# Shaping a nanobody against an ArsR family regulator

The target is an ArsR family transcriptional regulator from Streptomyces.

Target sequence: MAPASVATAGADAAQAGCSHTDTVARFFRALSDPTRLMLLEFILRGERTSAECVEHAGISQPRVSVHLSCLVDCGYVTARRDGKKLRYSVGDRRVADLVVLARALAADNASALDCCPRIPGTGSRDDAPAHPAP

Starting nanobody, numbered sequentially along the chain: EVQLVESGGGLVQPGGSLRLSCAASDYTLSDYIVGWYRQAPGKGREFVAAILLLGTTLYADSVKGRFTISRDNSKNTVYLQMNSLRAEDTAVYYCAAARFFGEDMDYWGQGTQVTVSS

Modelled complex:
């Protein structure tokens, strides 16, 4: 009878190989949309209503609602009911530091990122966003 | 409302040192990202340094290795230690605070003059 430890180890290794790295990749993928990232930054500066987010983003309410739902479902933002309004906030201080560090690193590497053939972006066409500052 | 007060500016010779302080009267600075900015006459305001919520520091290239930002929670104060000062460091230095910053900060101090001259 072959030791169960050999077969169990192989199965456990296969299952473990799908867990933490994939979760982190999905976490970052949530921020790969420029509109969603801009909304997160807006909420990081203070609690916002959905109406304020719509006005800030300059796109339709249904599209803003999709982005806010994604930020909530992915754990970046929490929503609370305040009467007839939903209010969005970021409670984890690590999110603010993460985004600031990402902006600083991206600014340091802007030429490489703009020319990277493996990460398509909006390099030839802008949707009129403000340029990032350090 | 947040009030930030800078101190420690003055006149110093090239190669000298100064330590700027930034204090708040009405709230805990450790809840904010705090930064130093400077503005020379006739120029725009430029980023100098920041200390993030968890203590990570960022510096403009022009001051790396010469300036150090730090936070003392027991005194509710953020410092900018400026060593090896040069004439081009002459400016009004501003403390600023925000819960998050991208392009601008939420609260600004009145500024303190730093003059580097022989």

The structures here are computed, so every effect on binding is a prediction and not a measurement.

## 1. Thr56Phe + Phe100Tyr

The binder's Thr56, in CDR2, grazes target Leu101, while Phe100, in CDR3, lies against the target's helical residues Glu41, Leu44, Arg45, Val99 and Val100. What do an added ring and an added hydroxyl do?

Computed binding goes up, and this mutant becomes the template. Phe56 rests on target Leu101, and Tyr100 keeps its neighbors while hydrogen-bonding to Glu41 and, through a backbone contact, Arg45. Either better nonpolar cover or the polar bonds could be responsible.

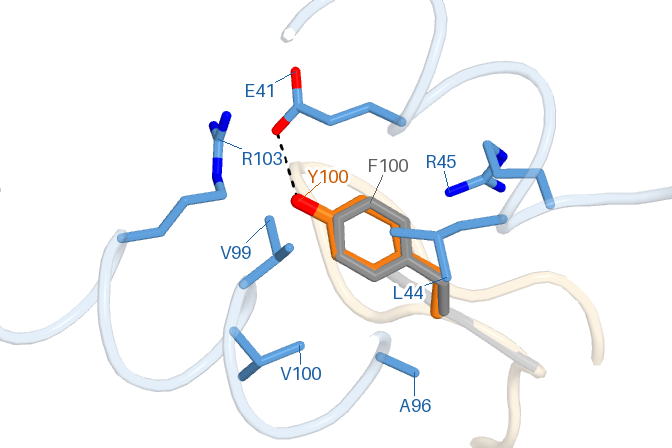
Phe100Tyr, old side chain gray and new orange, with target residues including Glu41 and Arg45 in blue. In every panel, a dashed line is a polar contact in that particular model; the description keeps to bonds found in a majority of the models.

## 2. Leu53Tyr + Phe101Val

Leu53 in CDR2 meets target Arg93 and Asp97, with backbone hydrogen bonds to both, and the binder's Phe101 covers target Val100. What if one position gains a ring and the other loses one?

The mutant ranks lower. Tyr53 reaches target Ala96, but backbone bonds to Arg93 disappear and Val101 only brushes Val100. Either loss may matter.

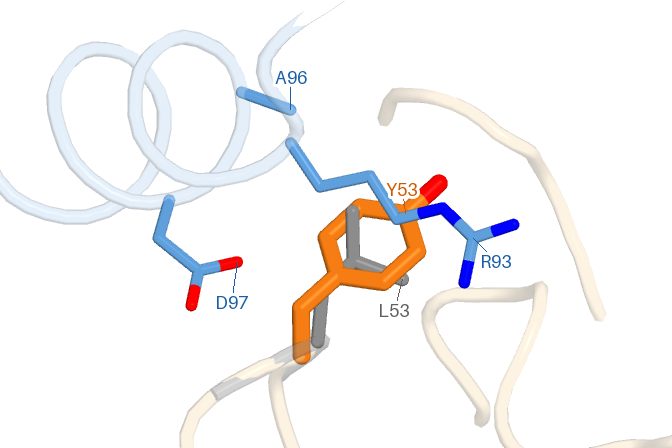
Leu53Tyr beside target Arg93, Ala96 and Asp97.

## 3. Thr28Ser + Arg99Ala

Thr28 in CDR1 has no lasting partner, and Arg99 in CDR3 skims target Leu44 and Ala96. Does trimming them matter?

The pair is predicted to be harmless, and the template stays as it is. Contacts are unchanged, suggesting that neither side chain contributes much.

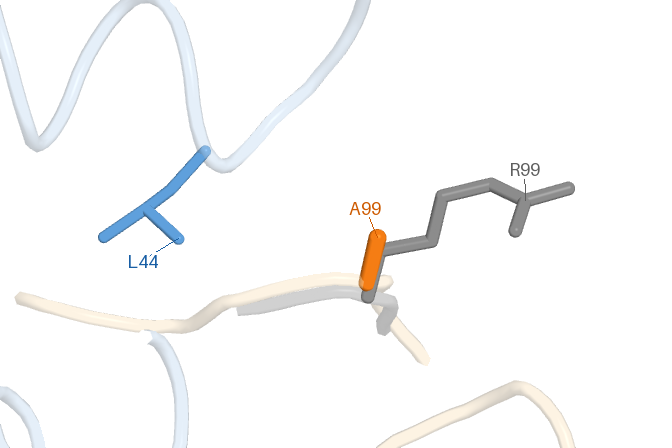
Arg99Ala near target Leu44.

## 4. Leu53Tyr + Leu54Glu + Gly102Tyr

Leu53 lies on target Arg93 and Asp97, and Leu54 on Arg94 and Asp97, while Gly102 hardly reaches target Arg45 and Arg103. How do two tyrosines and an acid fare?

They outperform in silico and join the template. Tyr53 adds target Ala96, and Tyr102 settles against Arg103 with a backbone hydrogen bond. Glu54 stays on target Arg94, though near the like charge of Asp97. Aromatic rings suit arginine, which may help, but no substitution is isolated.

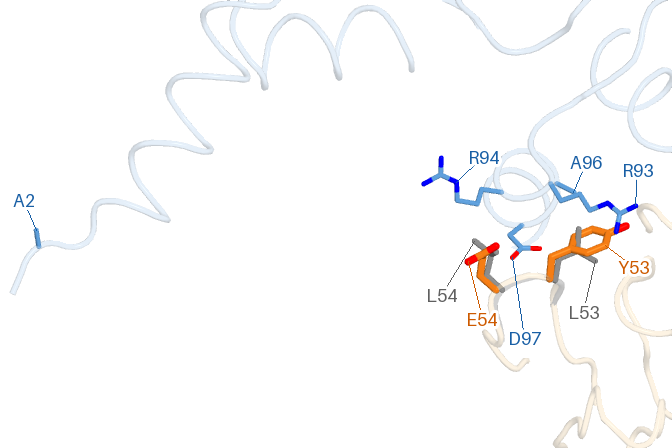
Leu53Tyr + Leu54Glu with target Arg93, Arg94, Ala96 and Asp97.

## 5. Asp31Thr + Leu52Tyr

Asp31 in CDR1 forms a salt bridge with target Arg93, and Leu52 nestles among target Asp97, Val100 and Leu101. What follows from removing the charge and enlarging the leucine?

Computed binding goes down sharply. The nanobody cannot be placed reliably, so its contacts are unknown; a lost bridge and crowding are both plausible.

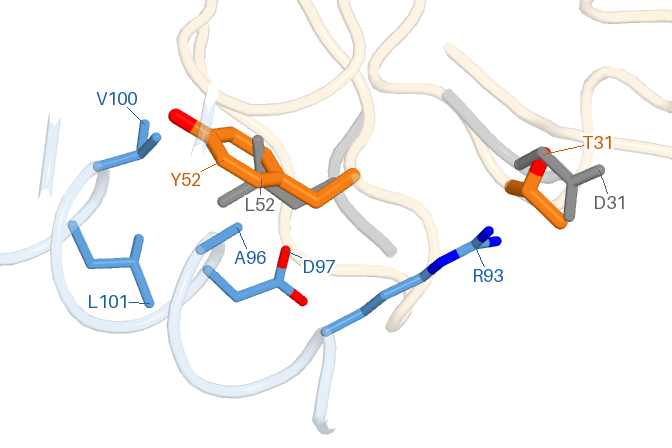
Asp31Thr + Leu52Tyr laid onto the earlier pose, with target Arg93, Asp97, Val100 and Leu101.

## 6. Leu52Phe + Phe56Leu

The binder's Leu52 and Phe56 both touch target Leu101. Can they trade side chains?

The swap is predicted to be very harmful and yields no dependable arrangement. Perhaps position 52 lacks room for a ring, though position 56 changes too.

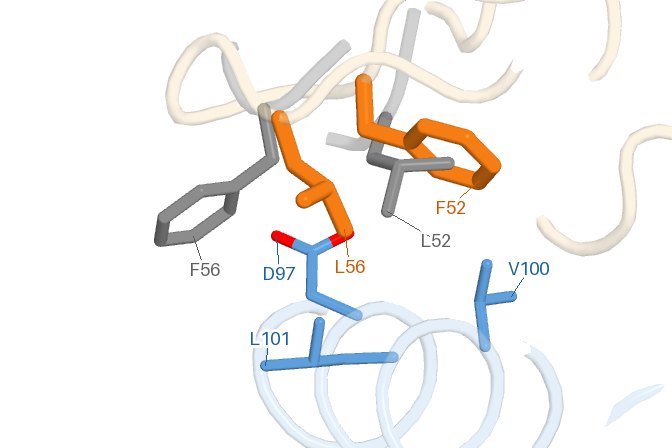
Leu52Phe + Phe56Leu with target Asp97, Val100 and Leu101.

## 7. Tyr53Asp + Arg99Asn + Asp106Trp

Tyr53 spans target Arg93, Ala96 and Asp97, Arg99 makes only glancing contacts, and Asp106 in CDR3 pairs with target Arg45. What does redistributing charge achieve?

The mutant ranks far lower, with its placement uncertain. Asp53 might repel target Asp97, and tryptophan cannot make a salt bridge.

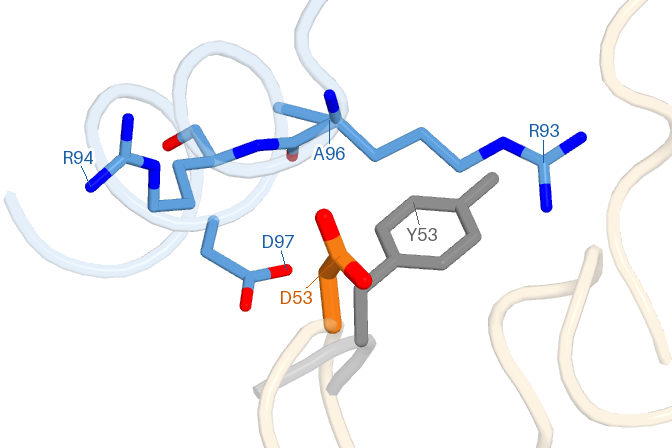
Tyr53Asp laid onto the earlier pose, near target Arg93, Arg94, Ala96 and Asp97.

## 8. Tyr100Phe + Phe101Gln

In this template Tyr100 hydrogen-bonds to target Glu41 and Arg103, and Phe101 leans on target Val100. What if the first becomes less polar and the second more so?

This is predicted to weaken binding greatly. Phe100 lacks those bonds, Gln101 scarcely meets Val100, and the binder's Asp106 loses its bridge. A new bridge from binder Glu103 to target Arg103 apparently cannot compensate.

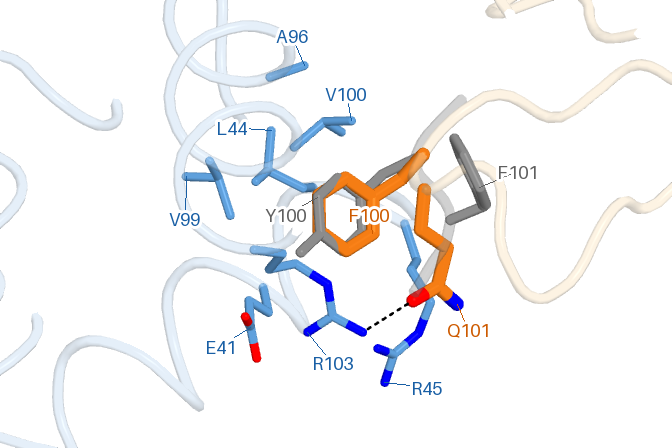
Tyr100Phe + Phe101Gln with target Glu41, Arg45, Val100 and Arg103.

## 9. Phe101Gly + Tyr102His

Phe101 sits on target Val100, and Tyr102 on target Arg103. How much depends on these side chains?

Computed binding holds about level, and the template is kept. Both replacements make only faint contacts, while binder Asp104 gains a backbone hydrogen bond to target Arg45. The loop may adjust enough to offset the losses.

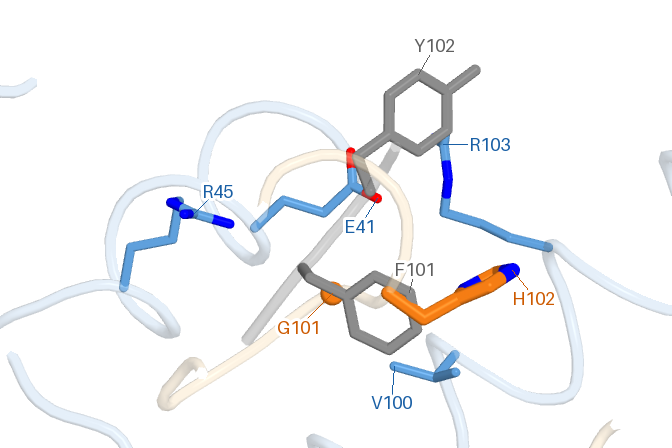
Phe101Gly + Tyr102His near target Arg45, Val100 and Arg103.

## 10. Ile33Leu + Tyr53Ser + Tyr102Met

Ile33 in CDR1 brushes target Asp97 and Val100, while Tyr53 and Tyr102 lie along target Arg93 and Arg103. What happens when all three change?

The mutant underperforms badly in silico. There is no trustworthy complex to inspect, but losing both rings could remove useful surface against the arginines.

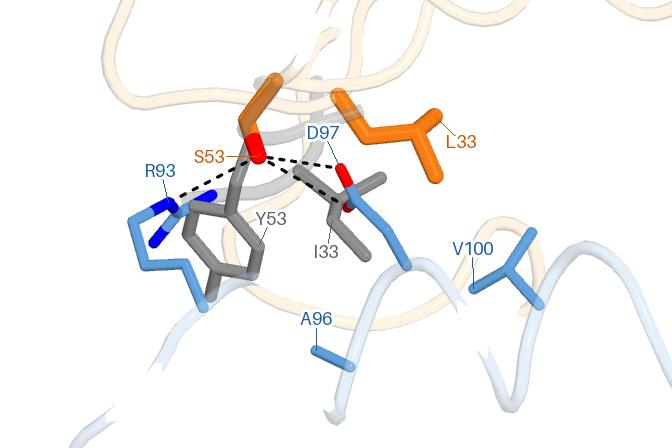
Ile33Leu + Tyr53Ser with target Arg93, Ala96, Asp97 and Val100.

## 11. Leu58Asp + Tyr100Phe

Leu58 in CDR2 touches target Ala104, and Tyr100 bonds to target Glu41 and Arg103. What comes of adding an acid and removing a hydroxyl?

Computed binding falls steeply. Asp58 nearly loses Ala104, and Phe100 stays seated without those hydrogen bonds. Both mutants that remove this hydroxyl suffer, suggesting that it matters, although neither tests it alone.

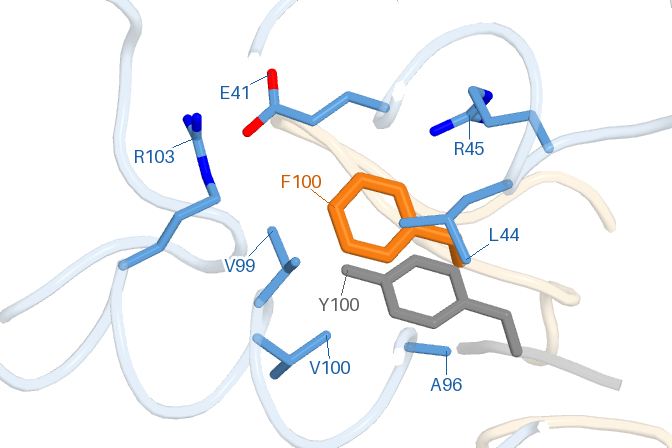
Tyr100Phe among target Glu41, Leu44, Arg45 and Arg103.

## 12. Glu54Trp + Phe101Tyr

Glu54 lies by target Arg94 and Asp97, and Phe101 on target Val100. Do larger side chains suit these spots?

They are predicted to be strongly harmful. The contacts do not explain it, since they persist and the like-charge pairing with Asp97 is gone.

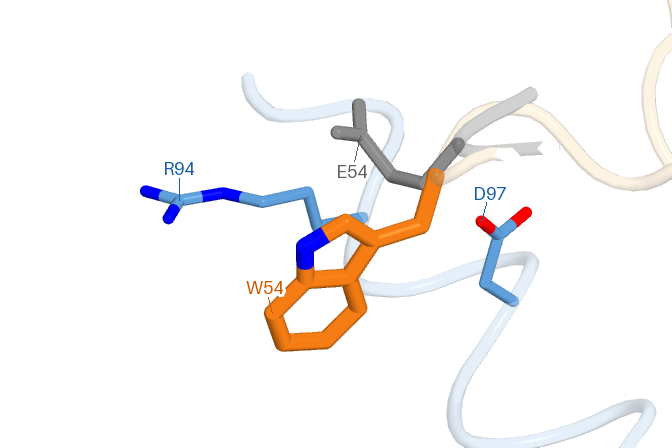
Glu54Trp beside target Arg94 and Asp97.

## 13. Tyr53Phe + Phe56Tyr

Tyr53 covers target Arg93, Ala96 and Asp97, and Phe56 covers target Leu101. Does it matter which ring carries the hydroxyl?

This mutant ranks far lower. Both rings keep their partners, but binder Tyr100 fits less closely against target Glu41 and Ala96, and Tyr102 against target Arg103. A shift in CDR3 may be the cost, despite new salt bridges there.

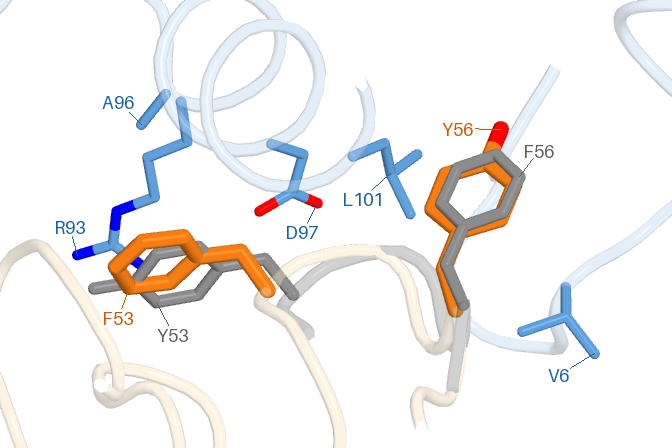
Tyr53Phe + Phe56Tyr near target Arg93, Asp97 and Leu101, with the old binder laid onto the new pose.

## 14. Thr28Ser + Glu103Pro

Neither Thr28 nor CDR3's Glu103 holds a steady contact with the target. Can changing them make a difference?

The pair is predicted to strengthen binding and enters the template. Pro103 presses against target Arg45, binder Tyr102 and Asp104 gain backbone hydrogen bonds to it, and Tyr102 also reaches target Val100. Proline may hold the loop in a favorable shape. It is the likelier cause, as Ser28 remains out of contact, but it is not tested alone.

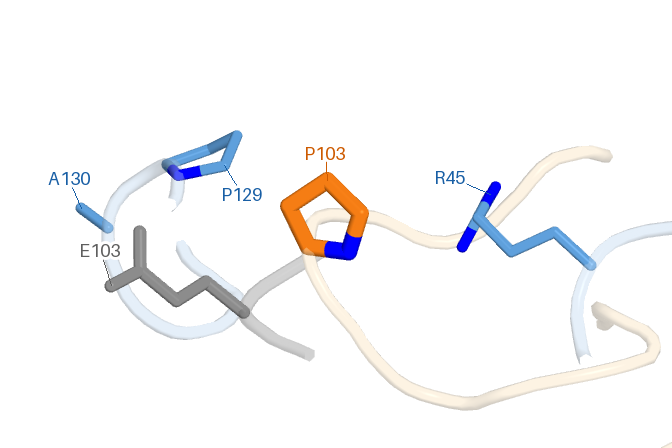
Glu103Pro near target Arg45, Pro129 and Ala130, with the old binder laid onto the new pose.

## 15. Phe56Tyr + Phe101Ile + Pro103Ala

Phe56 now meets target Asp97 and Leu101, Phe101 meets target Val100, and Pro103 target Arg45. How are three modest substitutions received?

Computed binding goes down. Tyr56 retains only Leu101 and Ile101 keeps Val100, while Ala103 leaves Arg45, which also loses its backbone bonds with binder Tyr100 and Tyr102. That fits the idea that proline organizes the loop.

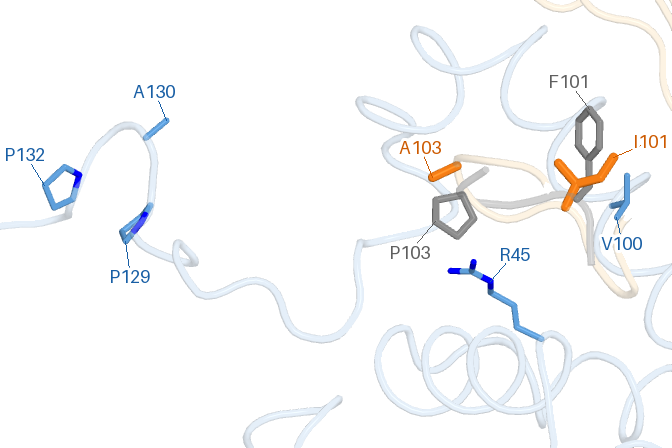
Phe101Ile + Pro103Ala with target Arg45 and Val100.

## 16. Tyr53His + Phe101Ala + Asp106Tyr

Tyr53 contacts target Arg93, Ala96 and Asp97, Phe101 contacts target Val100, and Asp106 bridges to target Arg45. What if the first two shrink and the third grows?

The mutant underperforms by a wide margin in silico. His53 misses Ala96, and Ala101 and Tyr106 find no stable partner. Binder Tyr100 and Tyr102 also release Arg45, so the network around it probably unravels.

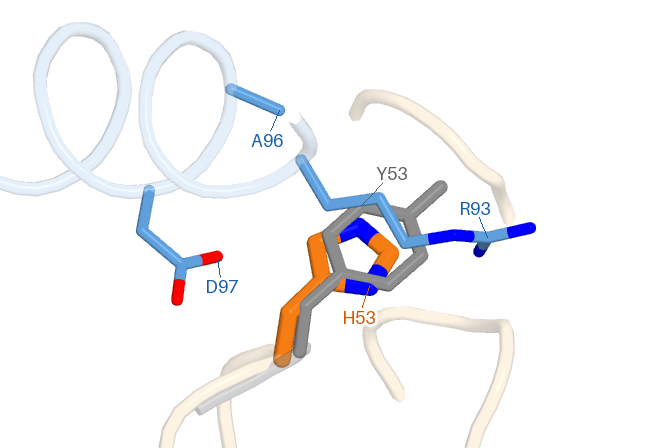
Tyr53His beside target Arg93, Ala96 and Asp97.

## 17. Phe101Asn + Asp106Gly

Can smaller residues stand in for Phe101 on target Val100 and Asp106 at target Arg45?

The change is predicted to weaken binding. Asn101 merely grazes Val100, and Arg45 loses its salt bridge and its backbone bonds with binder Tyr100 and Tyr102. Since glycine at 101 is tolerated in mutant 9, the missing acid seems the likelier cause.

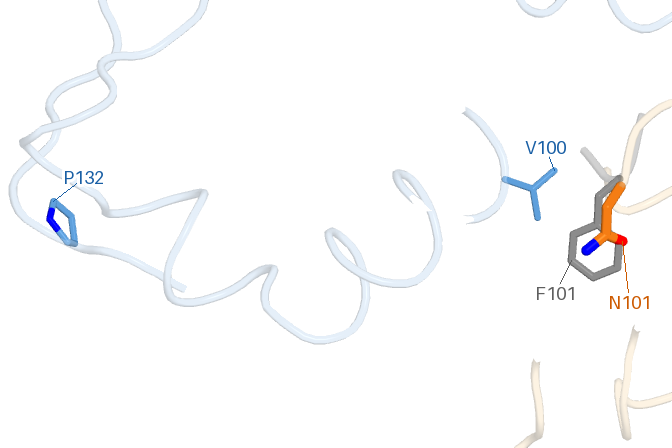
Phe101Asn near target Val100 and Pro132.

## 18. Ile33Val + Leu52Phe

Ile33 just reaches target Val100, and Leu52 fits among target Asp97, Val100 and Leu101. What happens when one is trimmed and the other enlarged?

Computed binding drops heavily. Val33 is out of contact, and Phe52 retains only Val100. Every mutant with a ring at 52 fares poorly, suggesting that the site prefers leucine's shape, though each carries another substitution.

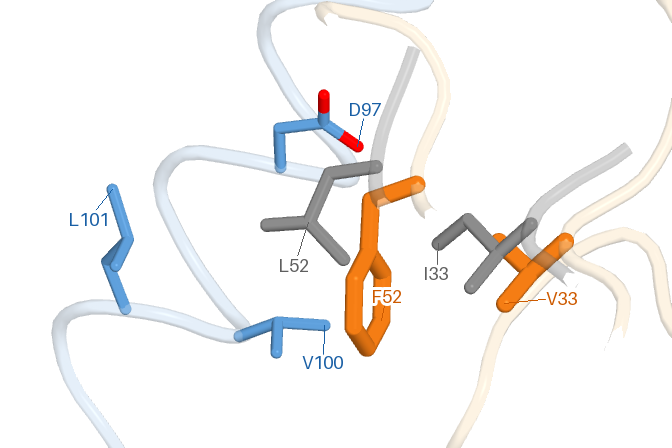
Ile33Val + Leu52Phe with target Asp97, Val100 and Leu101.

## What does this target want?

The best design is mutant 14, which ranks far higher than the start in predicted binding and has a confidently modeled interface. It carries Thr28Ser + Leu53Tyr + Leu54Glu + Thr56Phe + Phe100Tyr + Gly102Tyr + Glu103Pro.

Final sequence: EVQLVESGGGLVQPGGSLRLSCAASDYSLSDYIVGWYRQAPGKGREFVAAILYEGFTLYADSVKGRFTISRDNSKNTVYLQMNSLRAEDTAVYYCAAARYFYPDMDYWGQGTQVTVSS

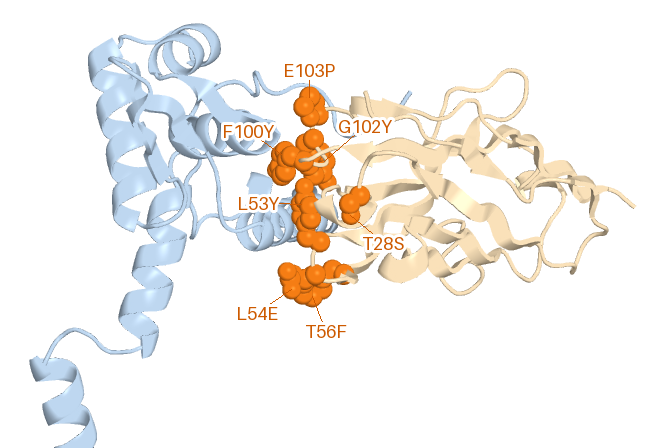
The final complex, with the target pale blue, the binder pale orange and the side chains that differ from the start as orange spheres.

Along the target helix from Arg93 to Leu101, the predictions favor leucine at binder position 52, tyrosine at 53 and phenylalanine at 56, with the acids Asp31 and Glu54 beside target Arg93 and Arg94. In CDR3 they favor Tyr100, which combines nonpolar contact with a hydrogen bond to target Glu41, and Tyr102, Pro103, Asp104 and Asp106 gathered around target Arg45. Binder positions 28 and 99 appear permissive, and the rings at 101 and 102 can be replaced in at least one combination.

The predictions disfavor mutants that put a ring at 52, shrink Tyr53, add a hydroxyl to Phe56, remove the one on Tyr100, or give up Pro103 or Asp106. Because the substitutions always come in groups, each of these preferences remains an inference.